# Designing a minibinder for the acidic face of YjhB

How does a small protein grip a surface that water already suits well? This site on ADP-ribose pyrophosphatase YjhB, a NUDIX enzyme from Actinomycetes, mixes many acidic side chains with arginines, loop backbone and a few nonpolar residues. A binder must pay for every polar group it takes out of water.

All structures and binding outcomes here come from computation, and none has been measured.

Target sequence: MAKPGSYVLGATCVAFEARGRVLLNLRRSPERWELPGGLVETGEAIHDAAERETFEETGVVVRVRGLIGMYQHPSRGILAGLFVADHVTGEPGPSDESISAEWVEVETALDRLHPLYKPRLQDVLAAQRTATLRIHEGQRQLAQLLPCDNPAARRGGRTSGPRCELRATMPGERS

Starting minibinder, 70 residues: MKLRVKMKALGVDLSEVLKDDKRIAKKEGNILTAEYSEEDLKELRRADKKMRKRVRKKGGSFYITRVEKV

The two are predicted to dock like this:
Amino acid sequence: MAKPGSYVLGATCVAFEARGRVLLNLRRSPERWELPGGLVETGEAIHDAAERETFEETGVVVRVRGLIGMYQHPSRGILAGLFVADHVTGEPGPSDESISAEWVEVETALDRLHPLYKPRLQDVLAAQRTATLRIHEGQRQLAQLLPCDNPAARRGGRTSGPRCELRATMPGERS
Amino acid sequence: MKLRVKMKALGVDLSEVLKDDKRIAKKEGNILTAEYSEEDLKELRRADKKMRKRVRKKGGSFYITRVEKV
């Protein structure tokens, strides 16, 4: 029996490839177009889970650039983080959990996505900056994502702040 | 092109679940580092799934923590 008042932690990823298409997967059951994602494992940093679940479900290796926001489903006990990411390598394909996976033009993705996920993509496209994520063990910081200009933001007024750059190799700064 | 893959196991003794795999370059406690080529991504996916199932059967968890180009 689950502990009273507990939540499971989820991680969802909006990943873009160099031409600006977004990664979607077609879930097997129920059949619906979704953003890649899944549950965070015990001991796993949430942004690592976003990258892992994307790879497991689609075959695509991505790199998280920043945290966009959090999405809560109180009656189901779910709290999920939403990340923006870049394509590193690999091509989308089917998995045990997904019938298919594809790079999709953004306007087509907005039409195709299940209504649960459409607002998440809209939020990534609208957000001008990313948010802070810090991963701790006691007083020791294991990883962080600092706020920066969101590389996925659609054109409009733009602040002159720095764009997000991930420092992927330093302990305590990313994973 | 080479990919460096870091993986983590919790709640299991790696000696009980780890199979000999020439791609494993380093084992440090519960952290594994392996190298794959980009052409071997399907093998990485398959190996990850097998290890995850194996570890879960013993009550633990196993996951890739990082994939990077090297």

Each trial makes one edit to the template, the best design so far, and is compared with it. An edit carries forward only if it ranks better.

## The binder's helix and fourth strand

Trial 1. The starting design has no reliable pose, so the contacts of its helix residue R52 are unknown. What does R52K do?

Prediction: The variant ranks worse. Lysine keeps the positive charge, but the pose remains uncertain and offers no explanation.

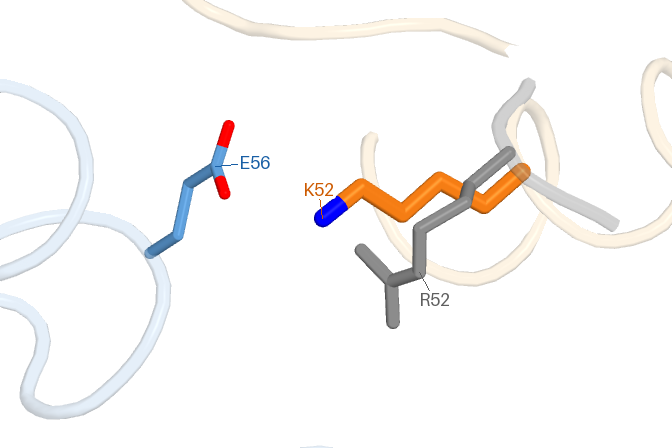
R52K near target E56, with the old binder laid onto the new pose, the old side chain gray, the new one orange and target residues blue. These views use one predicted model apiece and draw its polar contacts as dashes; some don't hold up in repeat predictions, and the text doesn't count them.

Trial 2. Binder Y63, on the fourth strand, likewise has no dependable contacts. What follows when Y63F removes its hydroxyl?

Prediction: Predicted affinity rises, and Y63F enters the template. The binder now takes a defined pose, with F63 against target E41, G43 and E44. A nonpolar side chain probably settles more easily here.

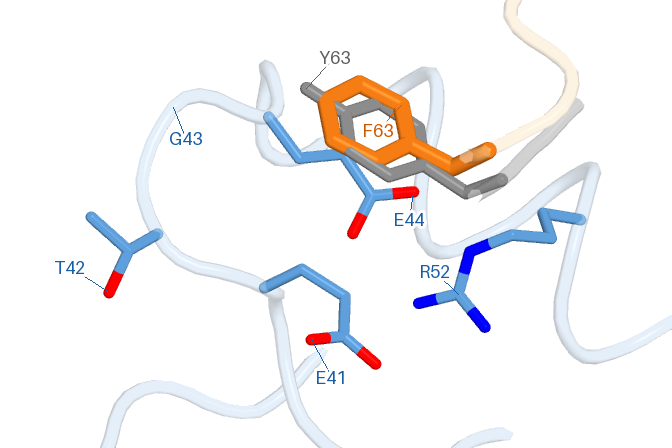
Y63F with target E41, T42, G43, E44 and R52.

Trial 3. In this pose, binder R52 forms a salt bridge with target E56. How does R52L fare?

Prediction: It ranks far worse, and the binder can no longer be placed reliably. Leucine cannot pair with glutamate. Since lysine also ranks worse, arginine's reach or hydrogen-bonding geometry may matter alongside its charge.

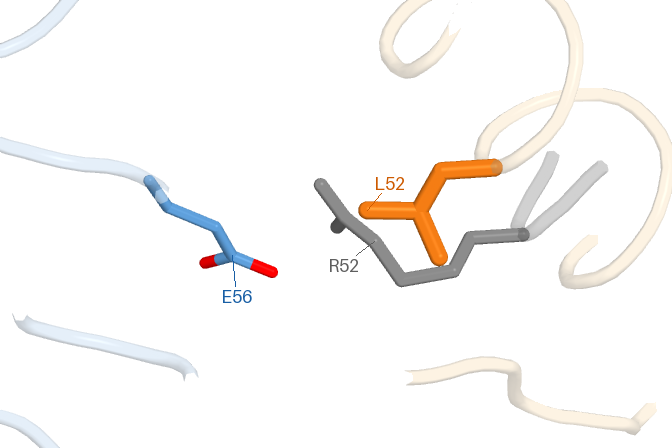
R52L with target E56.

Trial 4. Binder K69, late in the fourth strand, lies against target V88 and hydrogen-bonds to its backbone. What does the charge reversal K69E do?

Prediction: The edit is predicted to be harmful, and the pose becomes uncertain. Glutamate cannot donate that hydrogen bond, and the acidic target may repel it.

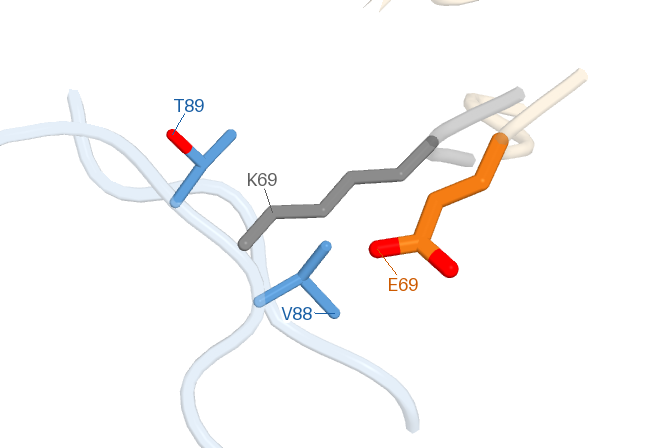
K69E with target V88 and T89.

Trial 5. On the same strand, binder V67 rests on target V61. What happens with V67T, similar in shape but polar?

Prediction: Predicted affinity falls. T67 still meets target V61. Elsewhere, binder R45 gains a hydrogen bond to target E57's backbone and the two chains' R52 residues touch, while binder F63 leaves target E41. The likely cost is a hydroxyl against a nonpolar surface.

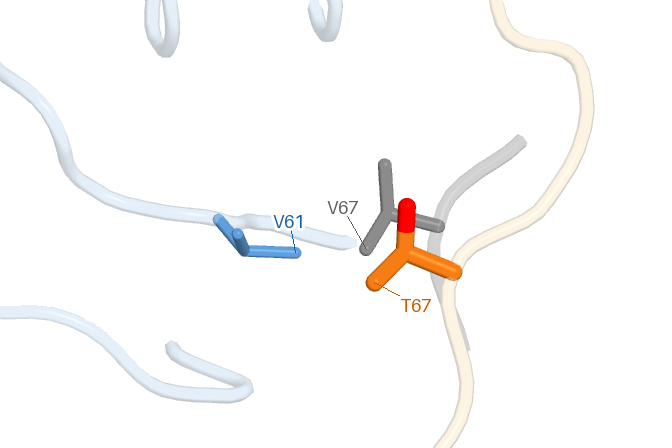
V67T with target V61.

Trial 6. Binder S61, also on this strand, just grazes target T42. How does the larger side chain of S61H compare?

Prediction: The ranking is about the same, so serine stays. Histidine makes fuller contact with target T42, apparently for little net return.

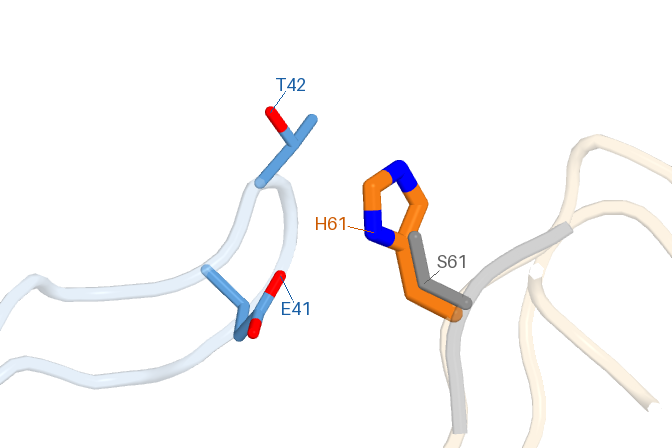
S61H with target E41 and T42.

## The target's E41–E44 loop and nearby strand

Trial 7. Binder L10, on the first strand, sits against target G43. What does L10Q do?

Prediction: The edit is predicted to be helpful and joins the template. Q10 hydrogen-bonds to the backbone of target T42. Binder K8 also gains a bond to target G43's backbone, and binder R66 a salt bridge with target E51. An amide plausibly suits this loop's polar backbone better than a hydrocarbon does.

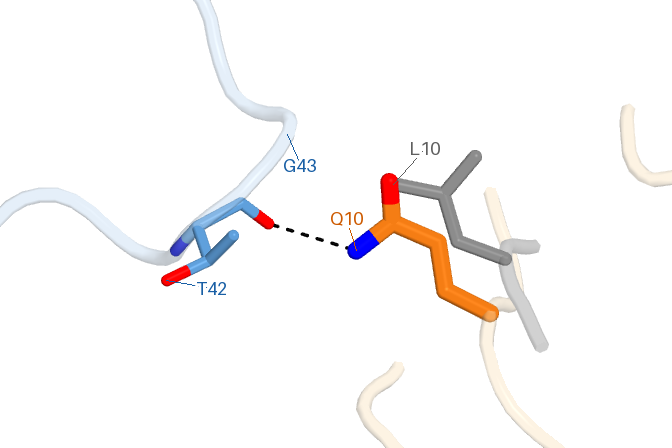
L10Q with target T42 and G43.

Trial 8. Binder F63 now contacts target E41, E44 and R52. What happens when F63Y adds the hydroxyl in this setting?

Prediction: Predicted affinity falls sharply. Tyrosine keeps those contacts and adds hydrogen bonds to the backbone of target G43 and E44, but binder Q10 and R66 lose their links to target T42 and E51. Accommodating the hydroxyl may cost more, in lost water and shifted neighbors, than its bonds repay.

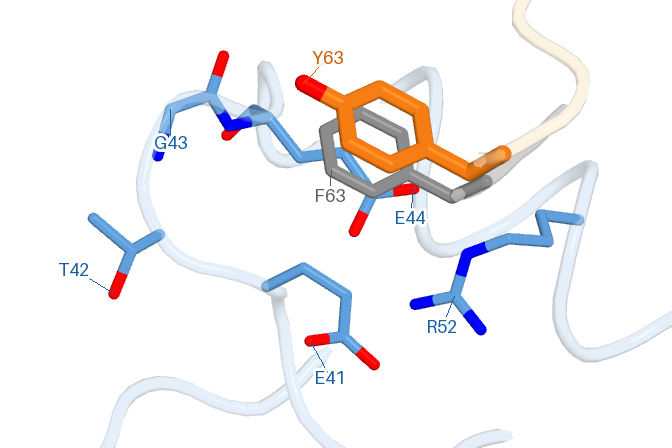
F63Y with target E41, T42, G43, E44 and R52.

Trial 9. Binder V67 touches target V61, and its backbone hydrogen-bonds to target R63. What does one more carbon, V67I, do?

Prediction: The variant ranks better and becomes the template. Isoleucine retains both contacts and also reaches target F55, probably covering more of the nonpolar patch.

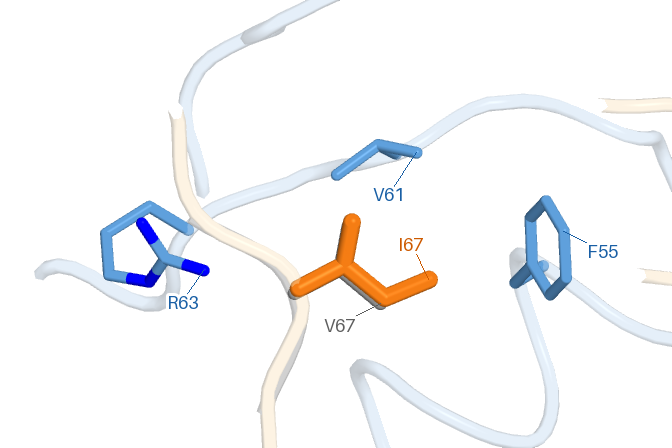
V67I with target F55, V61 and R63.

Trial 10. The ring of binder F63 lies against target E41, E44 and R52. How does F63V fare?

Prediction: The edit is predicted to be harmless, but with no clear gain, F63 stays. Valine touches the same residues, although binder Q10 loses its bond to target T42. Taken with tyrosine, this suggests that being nonpolar matters more here than being aromatic.

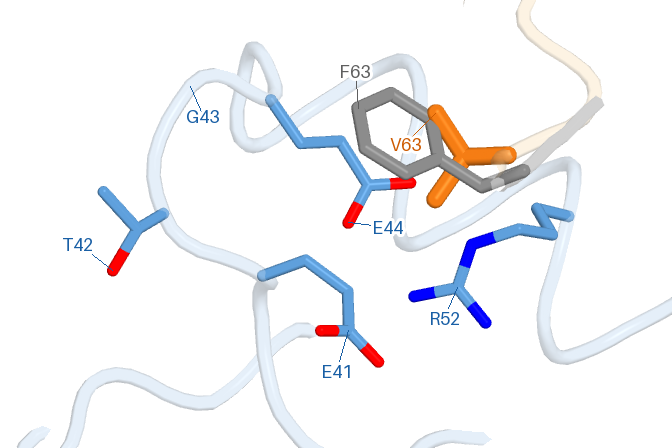
F63V with target E41, T42, G43, E44 and R52.

## The binder's helix and its surroundings

Trial 11. Binder R23 sits in a loop and makes no lasting contact with the target. What does R23K do?

Prediction: Predicted affinity is about unchanged, and arginine stays. Lysine finds no steady partner either, which probably explains the tie.

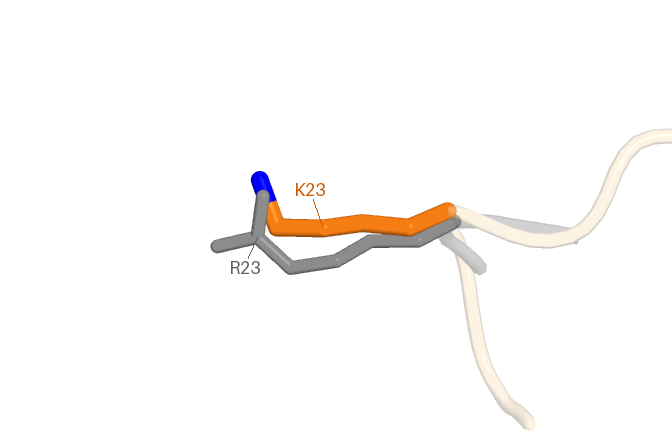
R23K, with no target residue near enough to draw.

Trial 12. Binder L41, on the helix, leans on target F55 and V61. What follows from L41Q?

Prediction: The design ranks worse. Glutamine only brushes target F55, G59, T89 and G90. Binder R45 loses its bonds to the backbone of target F55 and P94, and binder K69 replaces L3 against target T89. The substitution favored beside loop backbone at position 10 seems ill suited to nonpolar side chains.

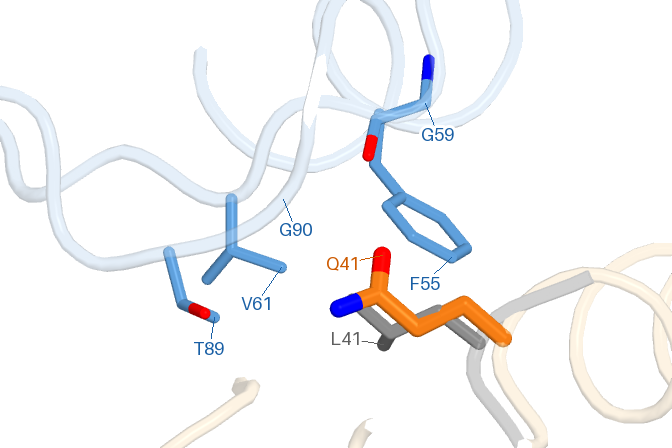
L41Q with target F55, G59, V61, T89 and G90.

Trial 13. Binder E68, on the fourth strand, makes glancing contact with target R63. What does E68S do?

Prediction: It ranks about level, so glutamate stays. Serine's contact is just as faint, suggesting that the charge contributes little.

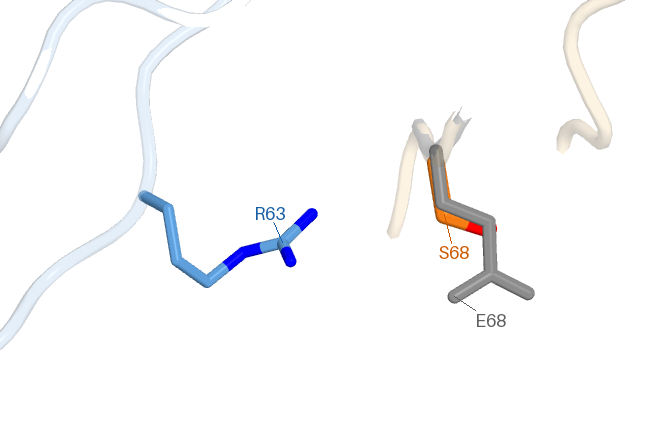
E68S with target R63.

Trial 14. From the helix, binder R45 hydrogen-bonds to the backbone of target F55, E56 and P94, and lies along target F55, T58 and G59. How does R45A compare?

Prediction: Predicted affinity falls. Alanine keeps only the packing against target F55. Binder K49 switches from target D96 to E97, and binder R52 pairs with target E41 but nears the like-charged target R52. Binder Q10 loses its bond to target T42, and binder F63 leaves target R52. Arginine's bonds to backbone probably help position the helix.

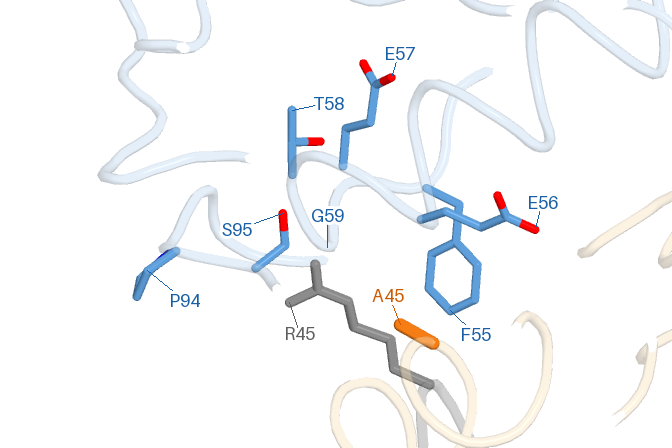
R45A with target F55 through G59, P94 and S95.

Trial 15. Binder L3, on the first strand, rests against target T89. What does L3Q do?

Prediction: The edit is predicted to be very harmful. Glutamine scarcely reaches target T89. Binder Q10 and L44 lose contacts with target T42 and F55, binder K49 trades target D96 for E97, and binder R45 and D48 settle against target E56. Such scattered changes suggest that leucine helps seat the whole binder.

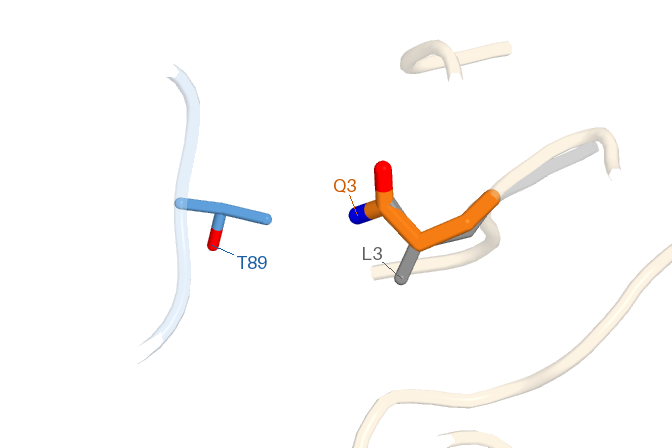
L3Q with target T89.

Trial 16. Binder D48, on the helix, lies near target E56, another negative charge. What does the reversal D48R do?

Prediction: The variant ranks worse. R48 touches target E56 and forms a salt bridge with it, and binder R52 gains one with target E41, while binder R45 loses its bond to target P94's backbone. The added arginine may disturb R45, but the contacts do not clearly explain the result.

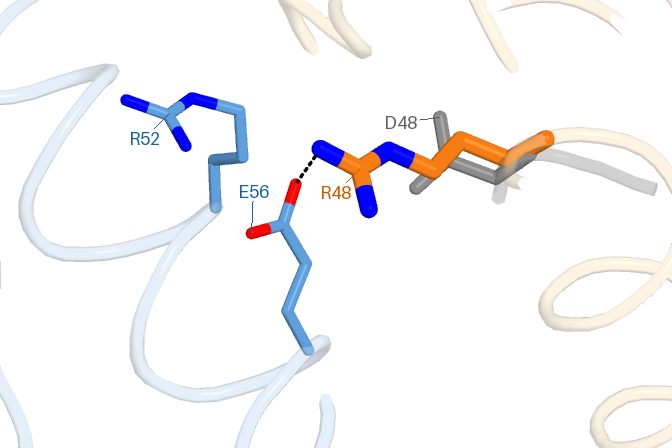
D48R with target R52 and E56.

## What this target wants from a binder

The best design carries Y63F, L10Q and V67I. It ranks far better than the start, and its interface is predicted with confidence.

Final sequence: MKLRVKMKAQGVDLSEVLKDDKRIAKKEGNILTAEYSEEDLKELRRADKKMRKRVRKKGGSFFITRIEKV

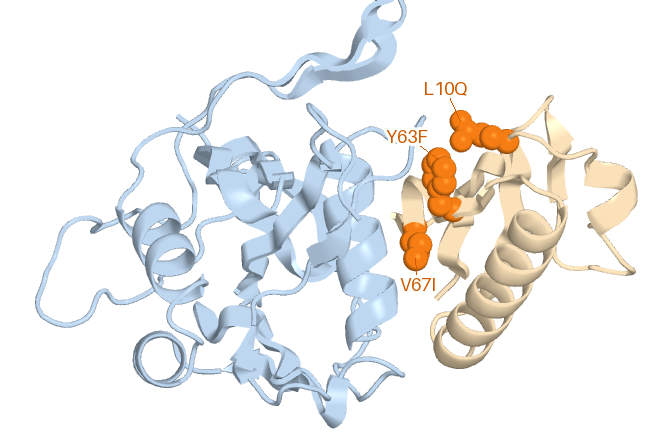
The final complex, with the target pale blue, the binder pale orange and side chains that differ from the start as orange spheres.

The predictions favor nonpolar cover for target F55 and V61, supplied by binder L41 and I67, with binder L44 and I64 also touching F55. They favor leucine at binder position 3 against target T89, and phenylalanine or valine at position 63.

Around these, they favor hydrogen bonds to target backbone: binder K8 to G43, Q10 to T42, K69 to V88, and R45 to F55, E56 and P94. Arginine is preferred at binder position 52, opposite target E56. Binder K49, R56 and R66 form further salt bridges, though no trial tests them directly. Binder positions 23, 61 and 68 tolerate the edits tried.

The predictions argue against glutamine at binder position 3 or 41, threonine at 67, tyrosine at 63, glutamate at 69, and shorter side chains at 45 or 52. They also disfavor arginine at 48, despite its added salt bridge.